# Redesigning a minibinder for a Pseudomonas protein

Our target is a DUF1799 domain-containing protein from Pseudomonas.

Here is its sequence: MTLDDIEVEEVEVWPDAWLGFCLFESLGTQWRLGPGGPSGLDYTAIPVAADMLGIKRRKLADLFPDLRIMEHEALAVMAEAAE

And here is the starting minibinder: NNESEEKLREAKRLAQRPLAMFLGVIALAKRFTGLEGVEVEVELDIYIDDDGDVEAEVTIEIDGDDDDDEDKLIRFFRRSFERMLDSVVERVNQ

A model of the two together, with the target as the first chain:
């Protein structure tokens, strides 16, 4: 039984795996706001942010499902914190 | 054995994407929950159990006082990350 953390494999996988994180983080100021706080990402900002990060259109399409997941989970966390 | 080691390597590789997504969720949530400036530490331990199956354990720590609000957020963050990892662990063990 072995305990390892994940950074041993970082060099080979990190660029592709981390593009979604970088894109999502860069959109931190691009949230639509509703009466109860953030209600969802402003999707019109996504192509601009991706372009600034050098993420090509084909790759952006591959990442979009990840952005939807992260958006959903972030909204759930913010709702839980507000109660 | 060699099969278990291969499972472990594949699980670590597949876990990179959910880990990255989860860190993005934390970074955003900190902005909107009043935890901005609070350090959140995430540790993902992936190992082979006694039966030869891959297991993943998540530890999340928030730098600060131990109070109910922080514990609640820690439990929620852990649940969210575990949900993202479930398919990776299940797939590797099949």
């Amino acid at each position: 039984m072995t305990l390892d953390d994940i950074e041993v494999e970082e060099v080979e996988v990190w660029p592709d795996a981390w593009l979604g994180f970088c894109l999502f983080e860069s959109l931190g100021t691009q949230w639509r706001l509703g009466p109860g706080g953030p209600s969802g990402l402003d999707y019109t900002a996504i192509p601009v942010a991706a372009d600034m990060l050098g993420i090509k259109r084909r790759k952006l399409a591959d990442l979009f499902p990840d952005l939807r997941i992260m958006e959903h989970e972030a909204l759930a966390v913010m709702a839980e914190a507000a109660e | 054995n060699n099969e278990s080691e291969e499972k472990l390597r594949e699980a670590k590789r597949l876990a990179q994407r959910p880990l990255a997504m989860f860190l993005g969720v934390i970074a955003l949530a900190k902005r909107f929950t009043g935890l901005e400036g609070v350090e959140v530490e995430v540790e993902l331990d992936i190992y082979i159990d006694d039966d030869g199956d891959v297991e993943a354990e998540v530890t999340i720590e928030i730098d600060g006082d131990d109070d109910d609000d922080e514990d609640k957020l820690i439990r929620f963050f852990r649940r969210s990350f575990e949900r993202m990892l479930d398919s990776v662990v299940e797939r590797v063990n099949q």

Every structure and binding effect I describe is computed, not measured in a laboratory.

## 1. I48P

We begin in the binder's first strand, where Ile48 has no lasting contact with the target. I48P is expected to leave affinity intact. Proline makes no lasting contact either, and the starting design remains the baseline.

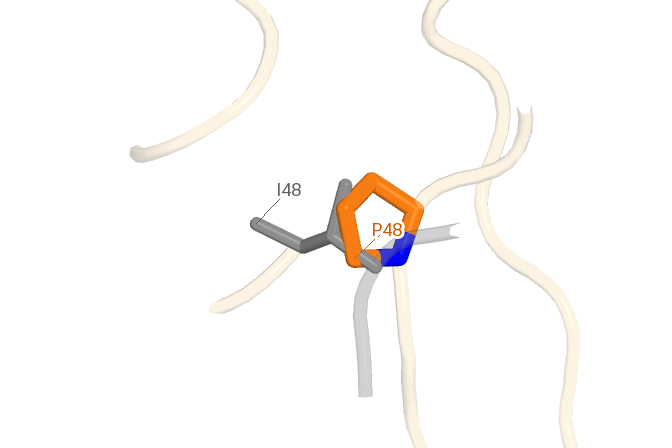
I48P, with the old side chain gray and the new one orange; target residues, blue elsewhere, are too distant to appear. Only one of the repeated predictions is pictured each time, with dashes for its possible hydrogen bonds; the discussion ignores those that don't recur across predictions.

## 2. M21K+F76Y

Binder Met21 rests against target Asp66, Ile69 and Met70, and binder Phe76 against target Ala76, Val77 and Glu80. Predicted binding under M21K+F76Y is impaired. No reliable bound arrangement emerges. Burying lysine's charge may be costly, but I cannot separate the two replacements.

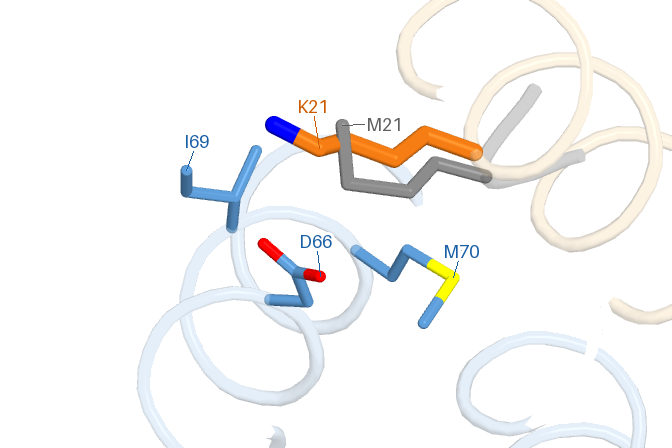
M21K beside target Asp66, Ile69 and Met70.

## 3. R9E+I46L

Neither Arg9, in the binder's first helix, nor Ile46, in its first strand, steadily touches the target. Set against the baseline, R9E+I46L is indistinguishable in predicted binding. Both positions stay disengaged, although the binder shifts and its Lys72 hydrogen-bonds to the backbone of target Glu83. The baseline stands.

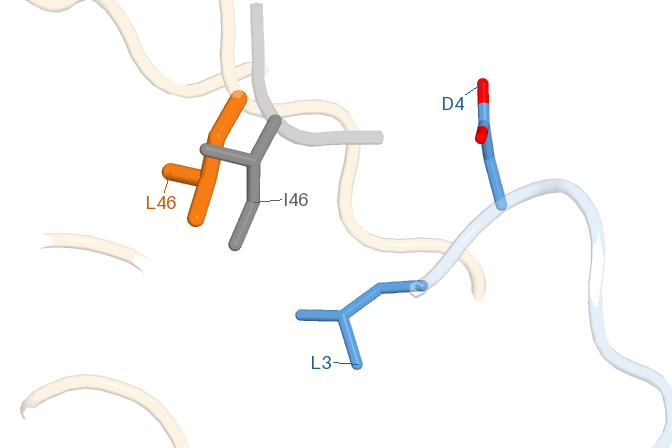
I46L with target Leu3 and Asp4.

## 4. F76I

Now take Phe76 alone, in the binder's second helix, lying against target Ala76, Val77 and Glu80. The F76I mutant shows improved predicted binding and becomes the baseline. Isoleucine keeps target Val77 and Glu80 and trades Ala76 for Ala81. A compact, branched side chain may fit this target helix better than a ring.

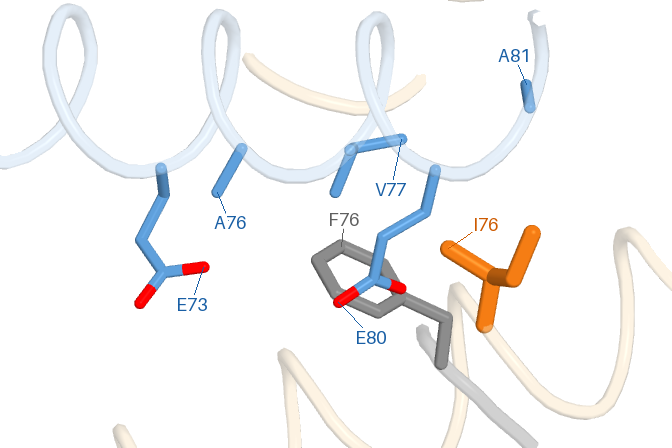
F76I among target Glu73, Ala76, Val77, Glu80 and Ala81.

## 5. G24A

Gly24, in the binder's first helix, just grazes target Phe21 and Phe24. What does G24A do to predicted binding? Essentially nothing, so glycine stays. The added methyl group settles against both rings, apparently fitting without much benefit.

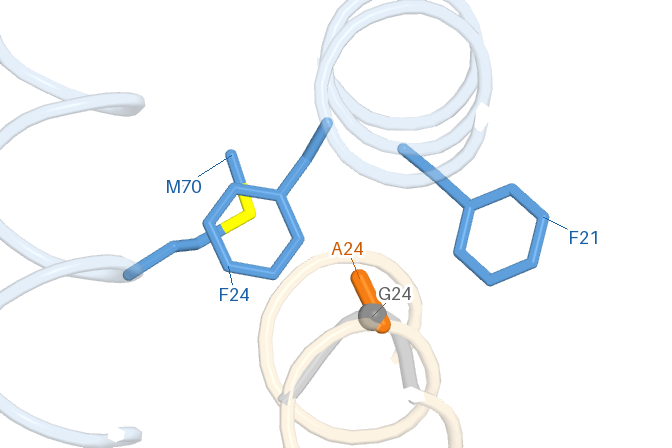
G24A facing target Phe21, Phe24 and Met70.

## 6. M21I+F32R

Along the same binder helix, Met21 meets target Asp66, Ile69 and Met70, while Phe32 meets target Pro38 and Met78. M21I+F32R is expected to lower affinity sharply. The binder can no longer be placed reliably. Arginine's charge probably suits this nonpolar patch poorly, though isoleucine's branching could also contribute.

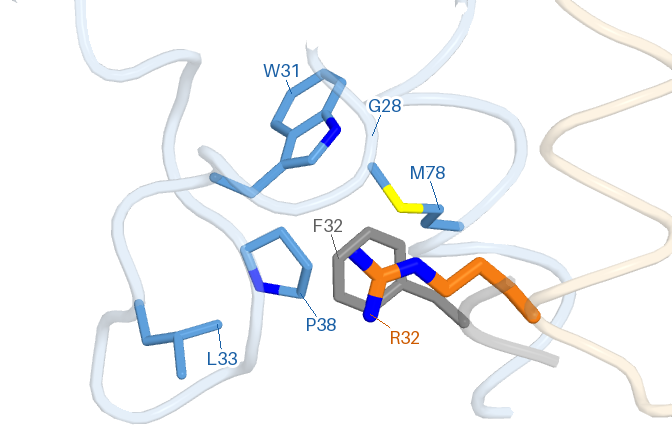
F32R with target Trp31, Pro38 and Met78.

## 7. M21T+L44R

This mutant replaces binder Met21, with those same partners, and Leu44, a strand residue without steady target contact. Modelled binding under M21T+L44R is impaired. Threonine retains target Ile69 and Met70 but loses Asp66, and arginine reaches target Val11. The binder shifts, bringing its Gln16 against target Glu12, Val13 and Trp14. Methionine's reach may matter, but either replacement could be responsible.

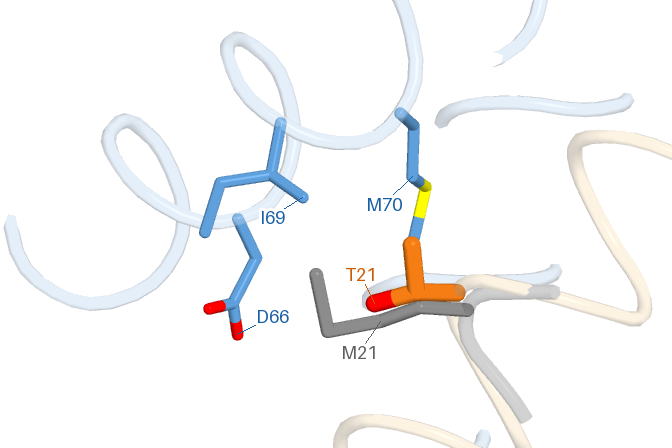
M21T beside target Asp66, Ile69 and Met70.

## 8. F32L

Here binder Phe32, which covers target Pro38 and Met78, changes alone. Compared with the baseline, F32L is inferior in predicted binding. Leucine keeps both partners, and contacts appear elsewhere, including a salt bridge from binder Arg31 to target Glu25. I suspect these cannot make up for the broad aromatic face.

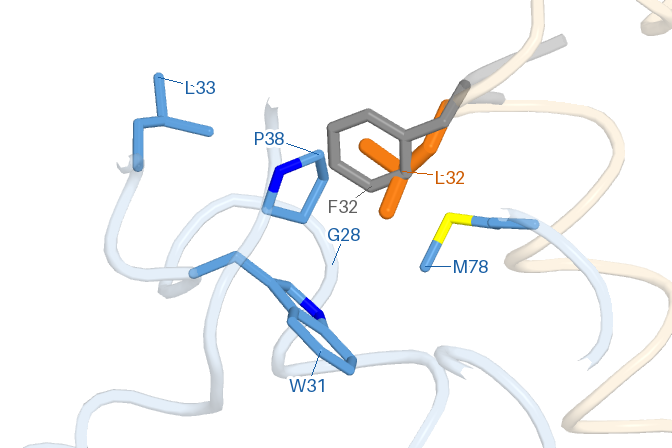
F32L with target Trp31, Pro38 and Met78.

## 9. T33L

Next door, binder Thr33 only brushes target Ala81. The T33L mutant shows greatly improved predicted binding and is carried forward. Leucine now sits firmly against that alanine. Plausibly, a longer, nonpolar side chain closes a gap, and leucine also favors helices more than threonine does.

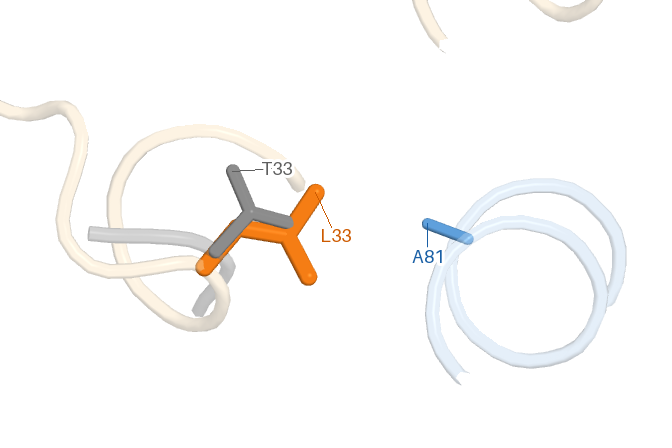
T33L opposite target Ala81.

## 10. L33W

The binder's new Leu33, resting on target Ala81, now becomes tryptophan. What L33W does to computed binding is reduce it. The ring reaches target Val77 as well, but the binder moves: despite some new contacts, its Val25 loses target Ala74 and its Phe32 loses target Trp31. The bulk seems to displace the helix, and leucine stays.

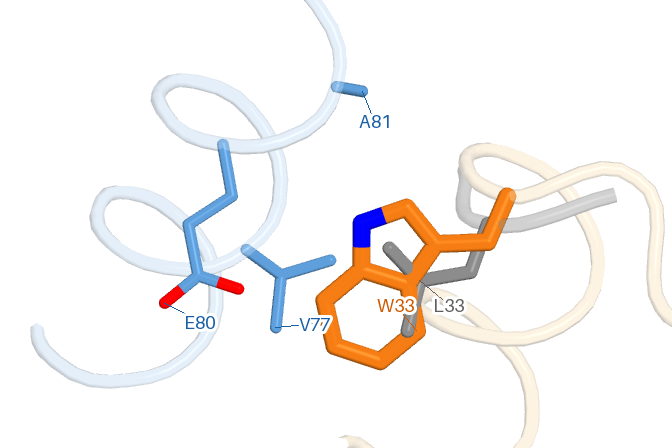
L33W near target Val77, Glu80 and Ala81, with the old binder overlaid on the new pose.

## 11. L19K+S80A

Binder Leu19 has no steady partner in the baseline, while Ser80, in the second helix, hydrogen-bonds to target Glu73. L19K+S80A is expected to raise affinity, and both replacements are kept. Lysine finds no partner, alanine lightly touches target Glu73 and Val77, and binder Leu28 loses target Ala74. These contacts do not explain the gain.

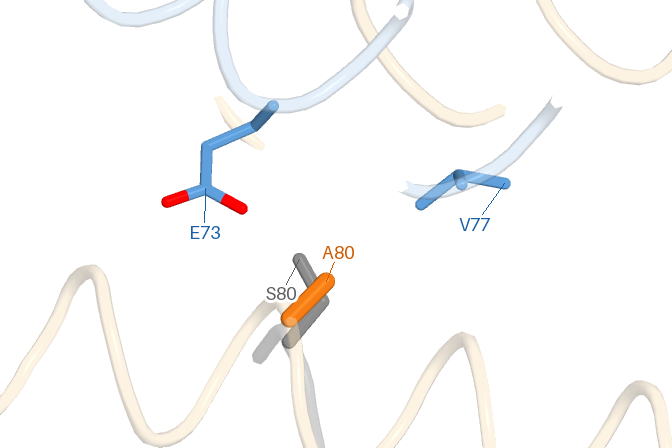
S80A beside target Glu73 and Val77.

## 12. G24I

Back to binder Gly24, skimming target Phe21 and Phe24. Predicted binding under G24I is severely impaired, and no dependable complex emerges. Remember that alanine is tolerated here: there is probably room for a methyl group, but not for isoleucine.

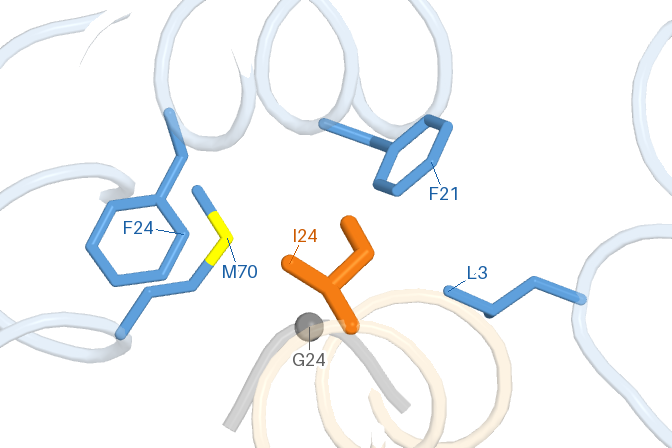
G24I with target Leu3, Phe21, Phe24 and Met70.

## 13. L23Y+L28V

In the binder's first helix, Leu23 contacts target Trp18 and Phe21, and Leu28 contacts target Phe24 and Trp31. Set against the baseline, L23Y+L28V is superior in predicted binding and takes its place. Tyrosine keeps only target Phe21, while valine keeps both partners. Ring-to-ring packing or a neater fit for valine might help; neither is tested alone.

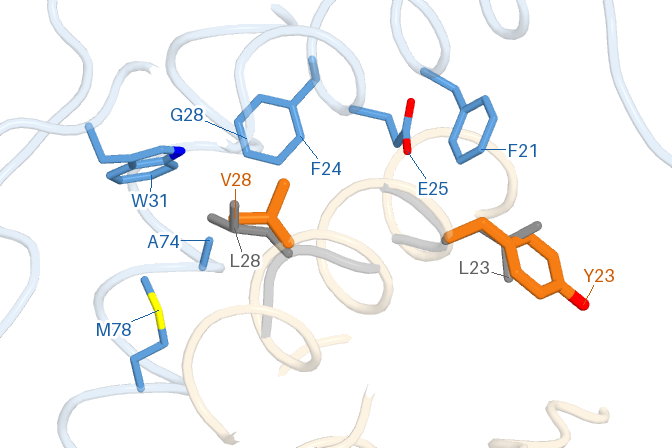
L23Y+L28V around target Phe21, Phe24 and Trp31.

## 14. R31Y+K72Y

Binder Arg31 leans on target Gly28, and binder Lys72 hydrogen-bonds to the backbone of target Ala81 and Glu83. The R31Y+K72Y mutant shows reduced predicted binding. Its Tyr31 merely grazes target Gly28 and Thr29, and its Tyr72 bonds to the backbone of target Glu80 instead. Flexible, positive side chains may suit this acidic target better, though the two effects are entangled.

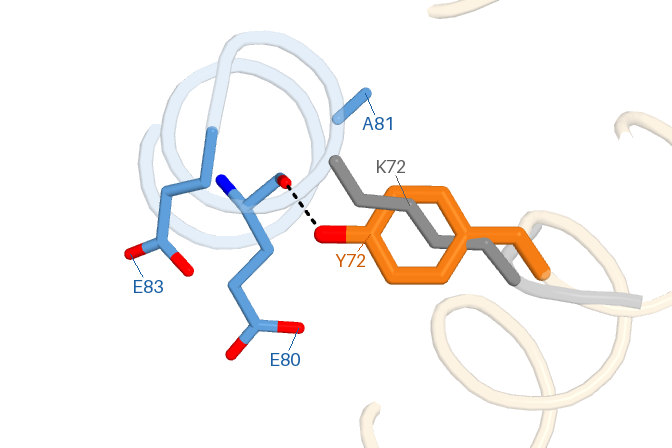
K72Y near target Glu80, Ala81 and Glu83.

## 15. K19E

Binder Lys19, which lacks a lasting target contact, now has its charge reversed. What does K19E do to modelled binding? Practically nothing, so lysine stays. Glutamate is equally unengaged, suggesting that the sign of the charge matters little here.

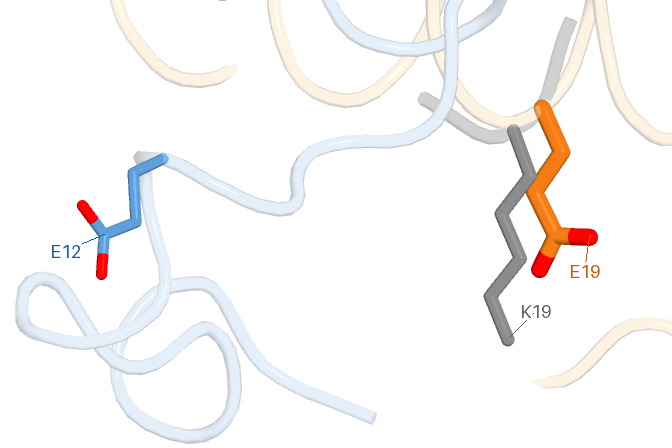
K19E with target Glu12.

## 16. F77Y

Phe77, in the binder's second helix, presses against target Val77. F77Y is expected to lower affinity. Tyrosine has the same partner, so the contacts offer no explanation; perhaps its hydroxyl is awkward in nonpolar surroundings.

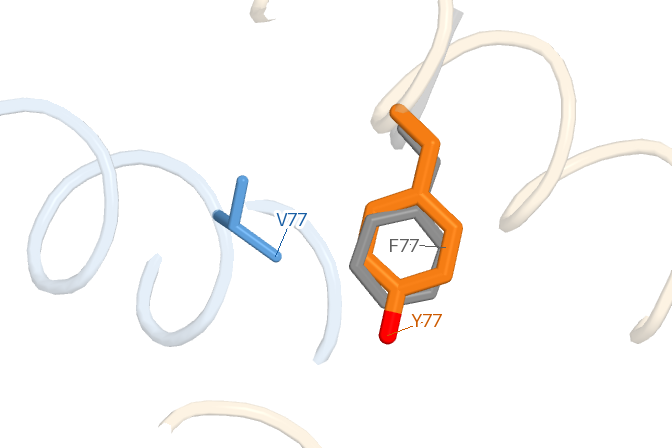
F77Y opposite target Val77.

## 17. R17K+L73F

Binder Arg17 touches target Ala17 and forms a salt bridge with target Asp66; binder Leu73 currently has no steady partner. Predicted binding under R17K+L73F is preserved, and the baseline is unchanged. Lysine reproduces both interactions, while phenylalanine just reaches target Ala81. Either positive residue seems to serve.

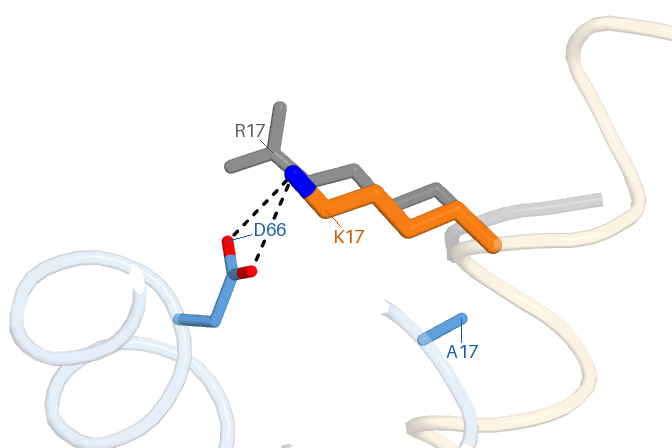
R17K beside target Ala17 and Asp66.

## 18. Q16L+A20M

Binder Gln16 skims the target loop around Val13 and Trp14, and binder Ala20 sits on target Ala17. Compared with the baseline, Q16L+A20M is indistinguishable in computed binding and is not kept. Leucine lies against target Trp14, and methionine against target Ala17, Trp18 and Phe21. Extra contact here apparently buys little.

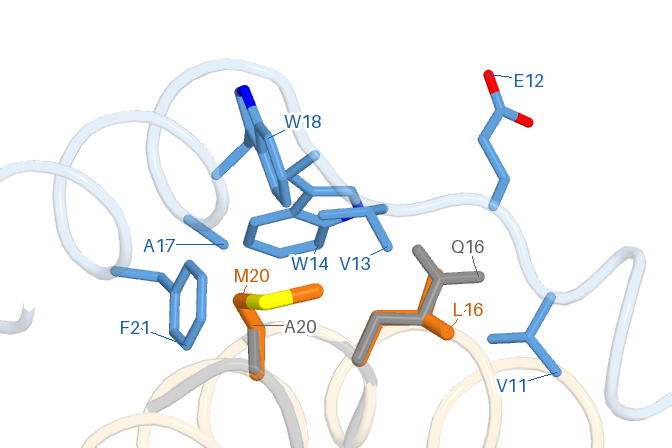
Q16L+A20M with target Trp14, Ala17, Trp18 and Phe21.

## 19. F32A

Binder Phe32 now spans target Trp31, Pro38 and Met78. The F32A mutant shows reduced predicted binding. Alanine holds only Met78 of that patch, and binder Lys72 loses its hydrogen bond to target Ala81. As with leucine, a smaller side chain seems unable to do the ring's job.

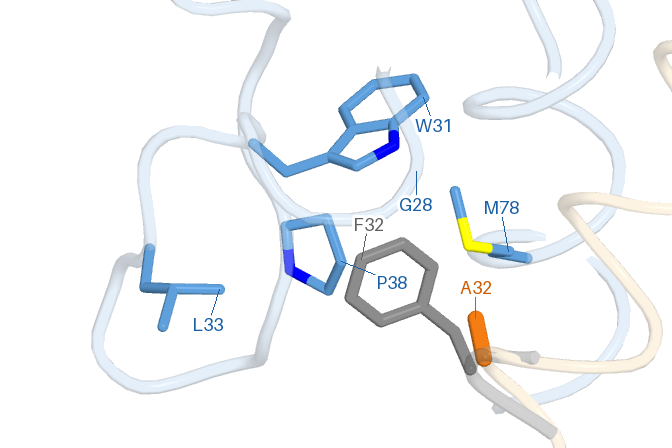
F32A with target Trp31, Pro38 and Met78.

## What this target wants

The best design carries F76I+T33L+L19K+S80A+L23Y+L28V and is predicted to bind far better than the start.

Here is its sequence: NNESEEKLREAKRLAQRPKAMFYGVIAVAKRFLGLEGVEVEVELDIYIDDDGDVEAEVTIEIDGDDDDDEDKLIRIFRRAFERMLDSVVERVNQ

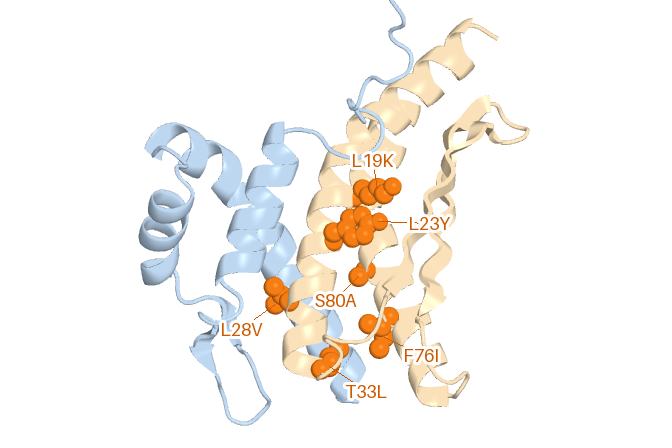
The final complex, with the target pale blue, the binder pale orange and side chains that differ from the start as orange spheres.

So what should you take away? The predictions favor a largely nonpolar face built from two binder helices. On the first, that means Met21 against target Ile69 and Met70, Val25 against target Met70 and Ala74, aromatic Phe32 across target Trp31, Pro38 and Met78, and medium-sized Leu33 on target Ala81. On the second, it means compact Ile76 alongside Phe77, both on target Val77. Binder Tyr23 with Val28, and Lys19 with Ala80, are favored as pairs.

Around that face, the favored design keeps positive side chains: binder Arg17 pairs with target Asp66, binder Arg83 with target Glu73 and Glu80, and binder Lys72 with the backbone at the target's end.

As for what to avoid in the binder, the predictions argue against bulk at position 24, tryptophan at 33, tyrosine at 77 and shrinking Phe32. Be wary of replacing Met21 too, although that evidence comes only from double mutants. Above all, they favor side chains sized to their sites over simply adding contacts.